# A minibinder against an Acinetobacter deaminase domain protein

The target was a CMP/dCMP-type deaminase domain-containing protein from Acinetobacter.

Target sequence: MITTKHIAMYVAEQIARKSNCQKRKVAFVVFNQHRILAAGVNQHSEDMPCKCVTGIHDQHVKHAEIAVLERNTFRPEDEAQAVVTYAPCLNCADRISQSNIHAVYIKHTKHVLGINHLTQQSIDTHQEWLTPMQRVQAAWLAKNMKLADCERFLL

Starting binder sequence: QRELTMEELIAKNRKFVDRLWGTLEQEYNQLVQEFSGGEEPDEDIEAKIEAILIDRMNELVAEYEAQ

A model of the two together, with the target as the first chain:
Amino acid sequence: MITTKHIAMYVAEQIARKSNCQKRKVAFVVFNQHRILAAGVNQHSEDMPCKCVTGIHDQHVKHAEIAVLERNTFRPEDEAQAVVTYAPCLNCADRISQSNIHAVYIKHTKHVLGINHLTQQSIDTHQEWLTPMQRVQAAWLAKNMKLADCERFLL
Amino acid sequence: QRELTMEELIAKNRKFVDRLWGTLEQEYNQLVQEFSGGEEPDEDIEAKIEAILIDRMNELVAEYEAQ
């Protein structure tokens, strides 16, 4: 059964393609039961090609979580939740824990330090992979939510 | 008309989606057989299958709404 987290994860997967980082395209989407509140992707901080293609990590890449959280505040009554395509690092997890986000759904969970921090802060933390049928249903529902709103968060 | 929330959109489409679920799953399985011989499709093949099924879903919605 499709729920709001499935729609949010689908949106995160789609907007991650807009990242200018070639090695790892990360999206972070904040939502509640009613709407998407904010969204962002990791970005190169300069107008230069991402150096990750050469196998060297580019320390000038801003993390998706930080890109969203530095520009947005959430109140407890927002009942905010988030999806992210890759497990947050410890610093991003700490920032999430200070942002009135009570649940985080993560697609790729291989890196555990951030996940452990979220759990330690009593944030409901789960892995979320969309099945092919969930993705089809979420894609159709996202189309009916006026795609321009999703694009607005990226543009 | 006002914009639907995610919760309202899901609720509005729930009966329709549940009705068509078996059909779309059968069509998905048939496309997996066609494109990947029944094996797990790679990311590129899955994207093609998803596009086909999204178009199919739009067709079924249009037929339902025309009734």

All structures and binding effects were predicted by computation, and none was measured.

## Binder helices along target P132 to A139

In round 1, L24->Y/I54->Q was predicted to make the binder less potent than the starting design, which remained the incumbent. Binder L24, on helix 1, had only grazed target M133, while I54, on helix 2, had rested against target A139. The variant could not be placed reliably. Added bulk at 24 or a polar amide at 54 could have been responsible.

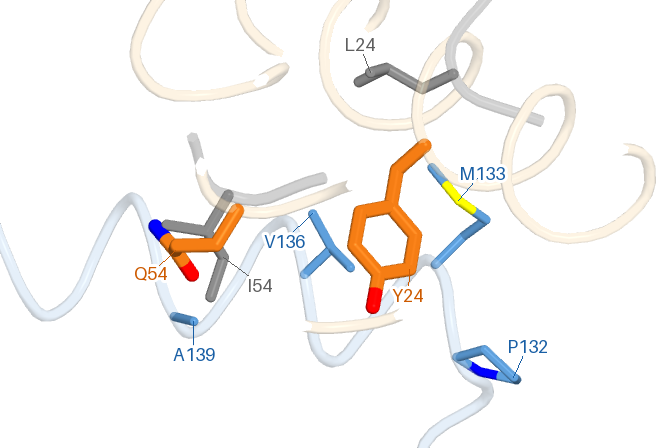
L24->Y/I54->Q laid onto the earlier pose near target P132, M133, V136 and A139, with old side chains gray, new ones orange and target residues blue. The close-ups each come from a single predicted structure, whose polar contacts are dashed; a bond that most other predictions lack is treated as absent in the text.

Round 2 tested I54->L alone, and the computed outcome was negative for binding. Where isoleucine had met target A139, leucine gave no dependable pose. The two are equally large and both nonpolar, so the beta-branched shape of isoleucine probably mattered.

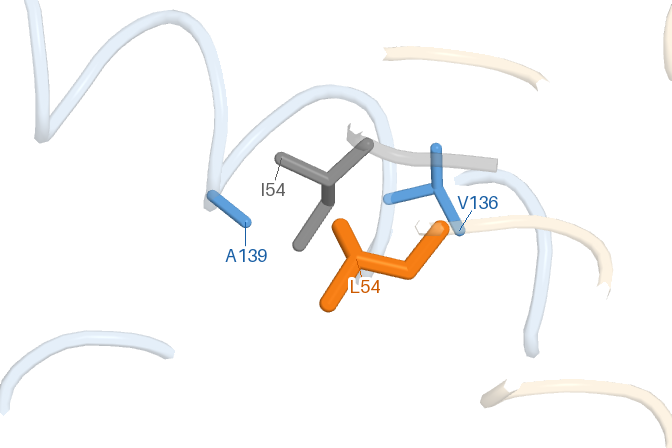
Binder I54->L beside target V136 and A139.

In round 3, Y28->I likely lost to the incumbent on predicted binding. The tyrosine, on binder helix 1, had lain against target P132 and M133, and no trustworthy complex emerged without it. Aromatic rings pack well on proline and methionine, and the shorter isoleucine may have been unable to cover them.

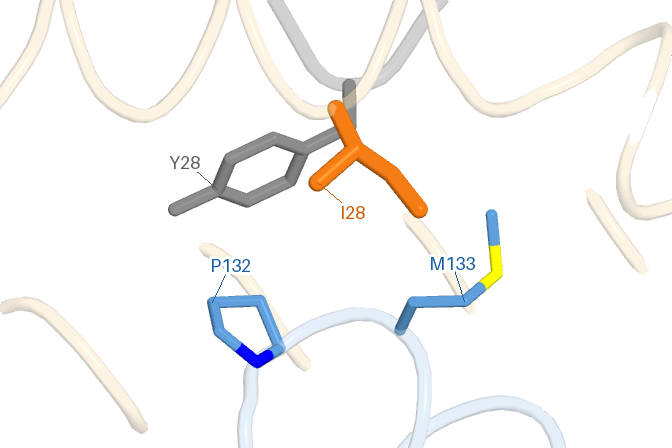
Binder Y28->I beside target P132 and M133.

## The binder's N-terminal region

For I10->E/M57->F in round 4, the verdict was that predicted binding worsened. Binder I10, on helix 1, had nestled among target I2, T3, T4 and I7, and M57, on helix 2, had touched target W140. The variant's placement was uncertain. A carboxylate in a largely nonpolar patch would be costly, although the phenylalanine may also have contributed.

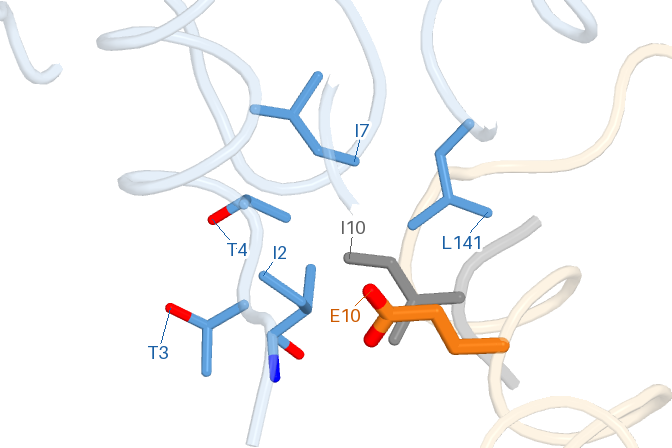
Binder I10->E laid onto the earlier pose, among target I2, T3, T4, I7 and L141.

After E7->A in round 5, the modelled interface was plausibly more stable, and the substitution was kept. Early in binder helix 1, the glutamate had leaned on target Q33 and shared a backbone-to-backbone hydrogen bond with it. Alanine retained only the hydrogen bond. The contacts did not explain the gain, though alanine may have spared the cost of confining a flexible, charged side chain.

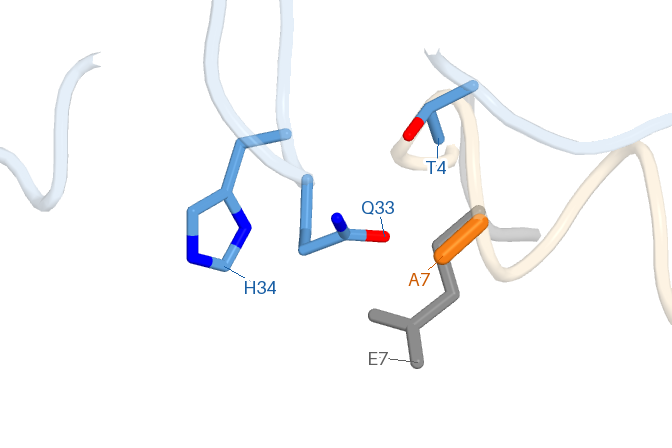
Binder E7->A near target T4, Q33 and H34.

## Around target Q137

In round 6, our calculations indicated that W21->F/I54->M disfavored complex formation relative to the incumbent. On binder helix 1, phenylalanine preserved the tryptophan's contacts with target M133 and Q137 but missed Q134. Methionine at 54 stayed on target A139 and exchanged K143 for V136. Round 2 cast suspicion on the loss of isoleucine, but this pair could not settle the matter.

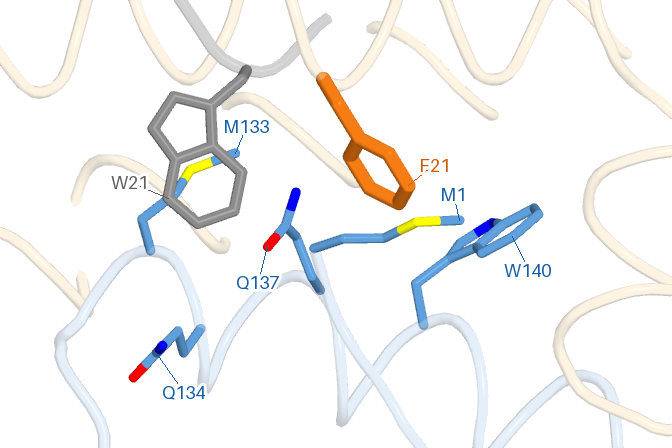
Binder W21->F near target M133, Q134 and Q137.

Round 7 suggested that V17->L may raise the binder's predicted potency, and it was carried forward. Both residues, midway along helix 1, touched target Q137 and hydrogen-bonded to it through the backbone. Valine also met target W140, whereas leucine reached L141. The longer aliphatic chain perhaps filled this hydrophobic space more fully.

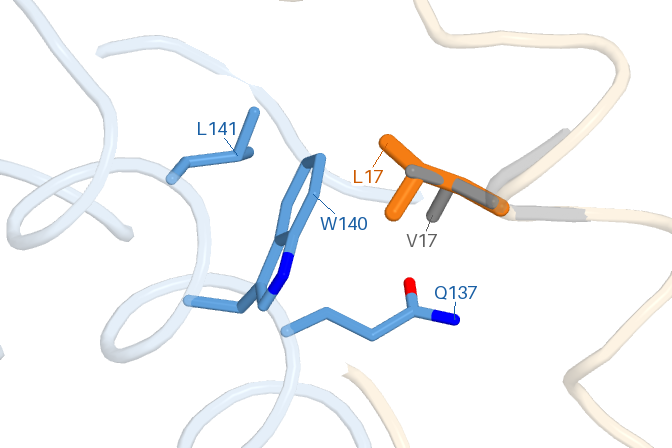
Binder V17->L against target Q137, W140 and L141.

Round 8 computed L17->F against the new incumbent, and the outcome was about flat for binding, so leucine stayed. The ring kept target Q137 and L141 and added I2 and W140. However, the backbone hydrogen bond to Q137 disappeared, and binder F16 came away from target W140. Gains and losses may have cancelled.

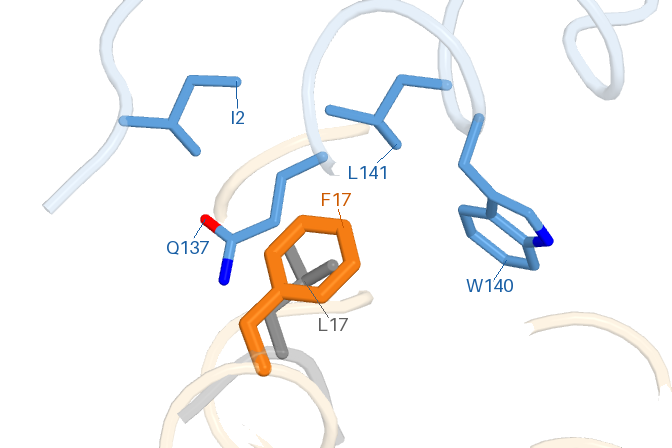
Binder L17->F among target I2, Q137, W140 and L141.

## The target's H34 loop and N-terminus

In round 9, T5->Y likely lost to the incumbent on modelled binding, and by a wide margin. Either residue in this binder loop contacted target H34, but with tyrosine, binder I10 parted from target I2 and binder I54 from target K143. The bulky ring may have shifted how the whole binder sat.

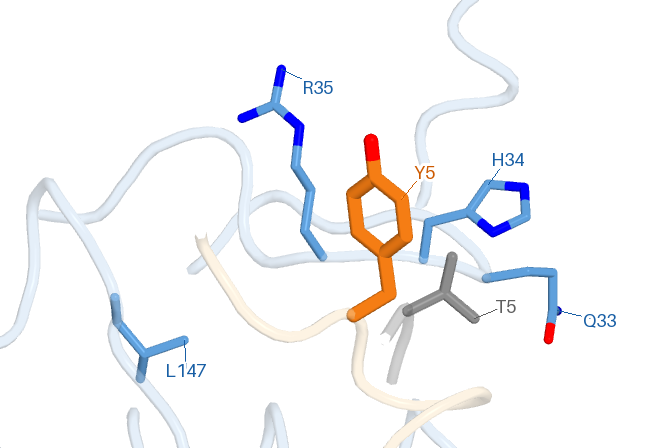
Binder T5->Y near target Q33, H34, R35 and L147.

The verdict on I10->Y/W21->V in round 10 was that predicted binding worsened greatly. Binder I10 had fitted against target I2, T3, T4 and I7, and W21 had covered target M133, Q134 and Q137. No credible pose remained. Tyrosine may have crowded the target's N-terminus, but its effect was not separated from that of valine.

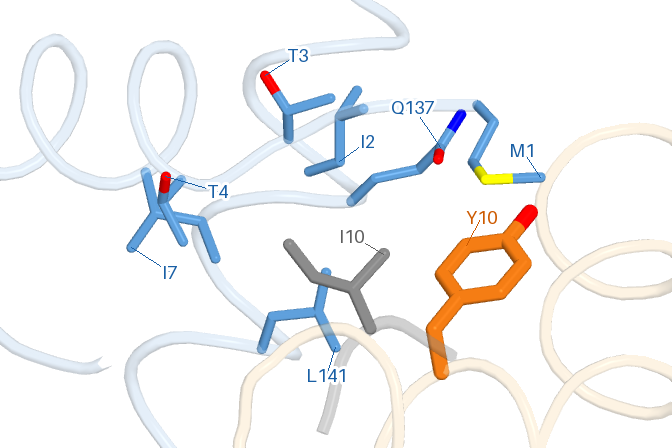
Binder I10->Y among target I2, T3, T4, I7 and L141.

## Beside target W140

With N58->Y in round 11, the computed interface was plausibly far less stable than the incumbent's. The asparagine on binder helix 2 had hydrogen-bonded to target W140, while tyrosine found no lasting partner. Elsewhere, target I2 passed from binder I10 to L17, target Q137 lost its hydrogen bond with L17 but met binder L20, and binder E50 stopped packing against target R135. The small amide probably helped hold the helices in position.

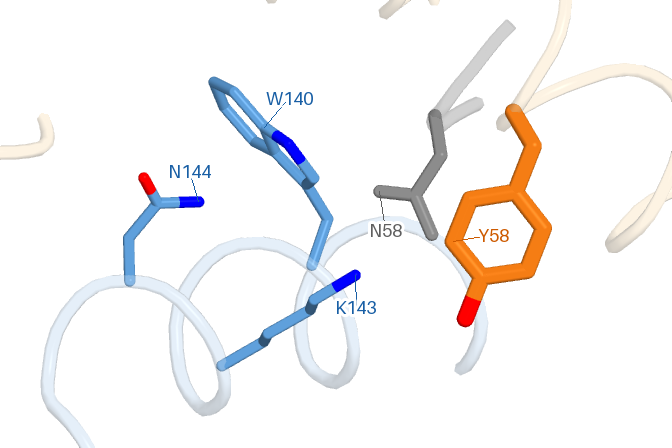
Binder N58->Y near target W140, K143 and N144.

In round 12, our calculations indicated that N13->D strongly disfavored complex formation. Binder N13, on helix 1, had sat against target W140, and the aspartate variant had no reliable placement. Since the shape hardly changed, the likely cause was an unpaired charge beside the indole or the loss of the amide's hydrogen-bond donor.

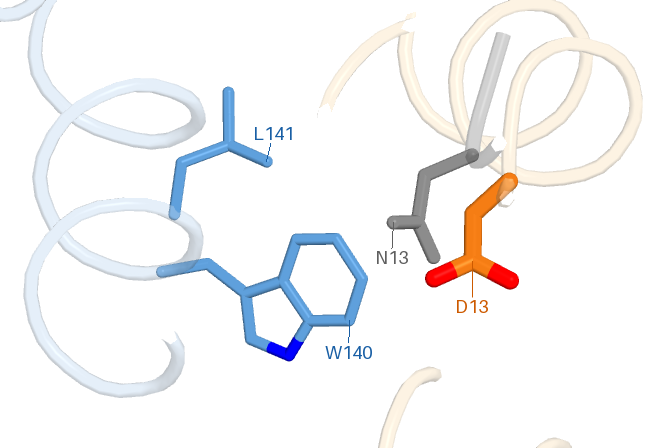
Binder N13->D beside target W140 and L141.

## The flanks at target H34 and R135

In round 13, T5->S/A47->D was predicted to make the binder more potent, and the pair joined the incumbent. Serine maintained the loop's contact with target H34. On helix 2, binder A47 had lacked a steady partner, whereas aspartate formed salt bridges with target R17 and R135. Binder E43 also reached target R17, and binder E50 moved its packing from target R135 to Y10 and A139. Charge pairing was an attractive explanation, although neither substitution was tested alone.

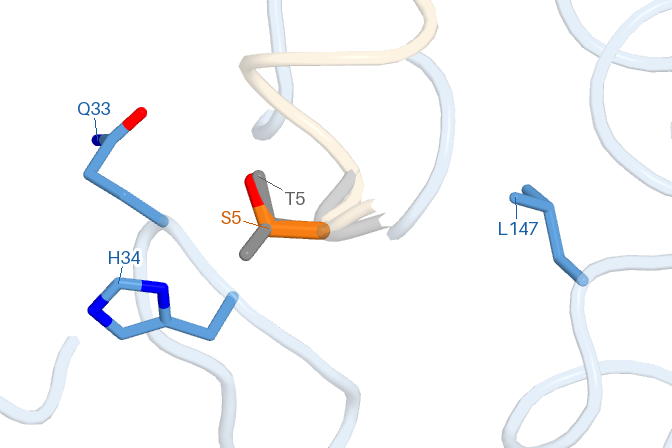
Binder T5->S near target Q33, H34 and L147.

## Helix 1 over target M133 to L141

Round 14 computed L24->I against the incumbent, with a strongly negative outcome for binding. Leucine had only brushed target M133 and Q137. Isoleucine settled onto M133, while binder E50 lost its packing with target Y10. These changes hardly explained so large a drop, and beta-branching may have disturbed the binder's own helix packing.

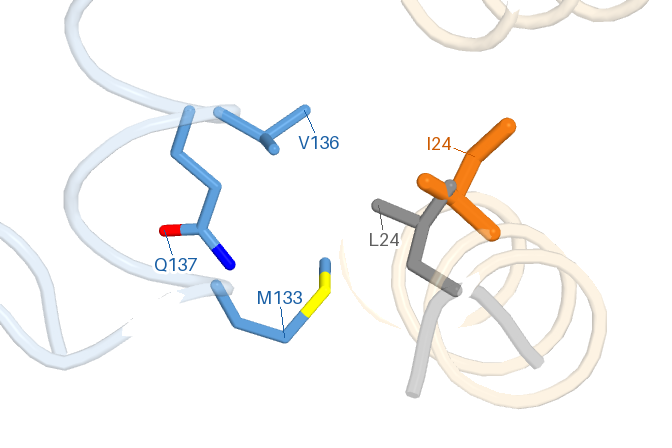
Binder L24->I near target M133, V136 and Q137.

In round 15, L17->Y likely lost heavily to the incumbent on predicted binding. Tyrosine touched target Q137, W140 and L141, as leucine did by then, but the backbone hydrogen bond to Q137 vanished and binder I10 left target I2. Phenylalanine had been tolerated in an earlier design, which pointed to the hydroxyl as a poor fit in these nonpolar surroundings.

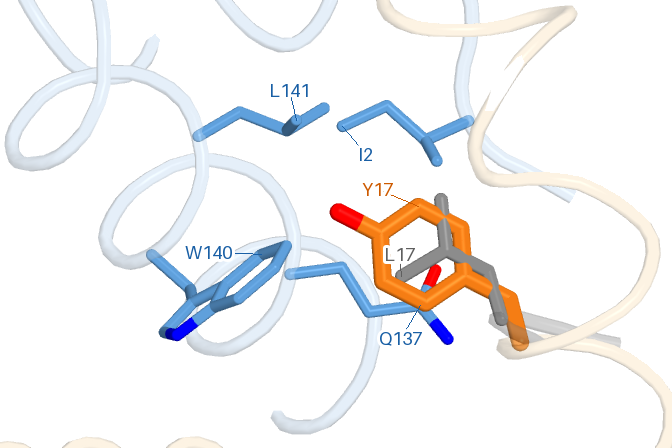
Binder L17->Y among target I2, Q137, W140 and L141.

For W21->K in round 16, the verdict was improved predicted binding, and lysine was kept. Tryptophan had contacted target M133, Q134 and Q137. Lysine held no steady contact, and binder L17 lost its hydrogen bond to target Q137, so the contacts did not account for the gain. The result did suggest that losing tryptophan was not in itself the problem in rounds 6 and 10.

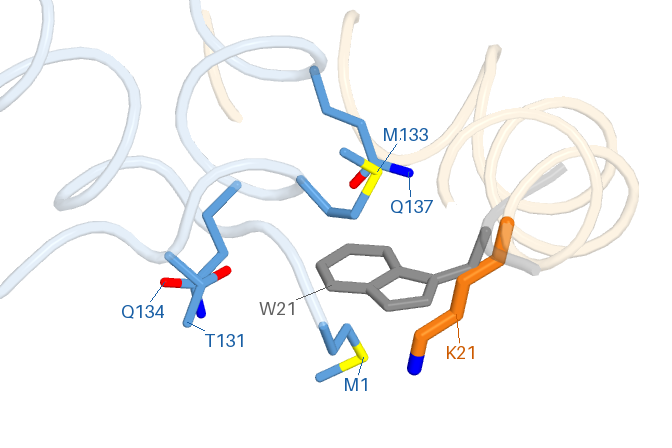
Binder W21->K near target M133, Q134 and Q137.

## The whole interface

The best design carried T5->S/E7->A/V17->L/W21->K/A47->D. It was predicted to bind far better than the start, with a confidently modelled interface.

Final binder sequence: QRELSMAELIAKNRKFLDRLKGTLEQEYNQLVQEFSGGEEPDEDIEDKIEAILIDRMNELVAEYEAQ

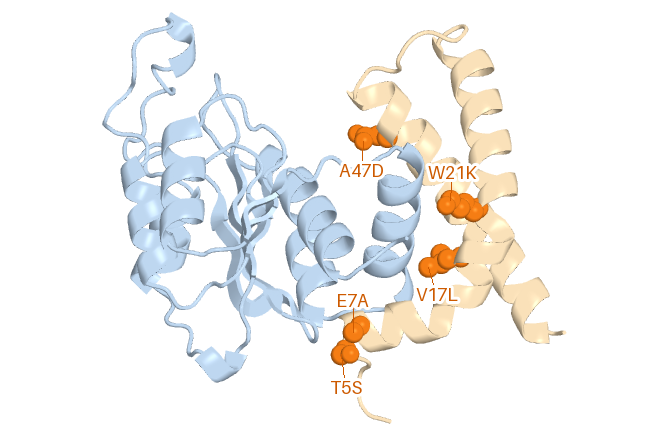
The final complex, with the target pale blue, the binder pale orange and side chains that differ from the start as orange spheres.

The predictions favored a nonpolar core, with binder M6 and I10 against the target's N-terminal region, L9 and L17 on target L141, and Y28 over target P132 and M133. On helix 2, binder L53, I54, M57 and V61 lined target V136, A139 and W140. Among the residues tried, aliphatic side chains suited positions 10 and 54, leucine or phenylalanine suited 17, and an aromatic ring suited 28. Neutral amides at binder 13 and 58 were preferred beside target W140.

Around that core, the predictions favored small residues at binder 5 and 7, near the backbone hydrogen bonds to target Q33 and H34, and lysine over tryptophan at 21. The best design also set acidic residues at 43, 46, 47 and 50 opposite target R17 and R135. The predictions argued against tyrosine at binder 5, 17 or 58, aspartate at 13, and even swaps between leucine and isoleucine at 24 and 54.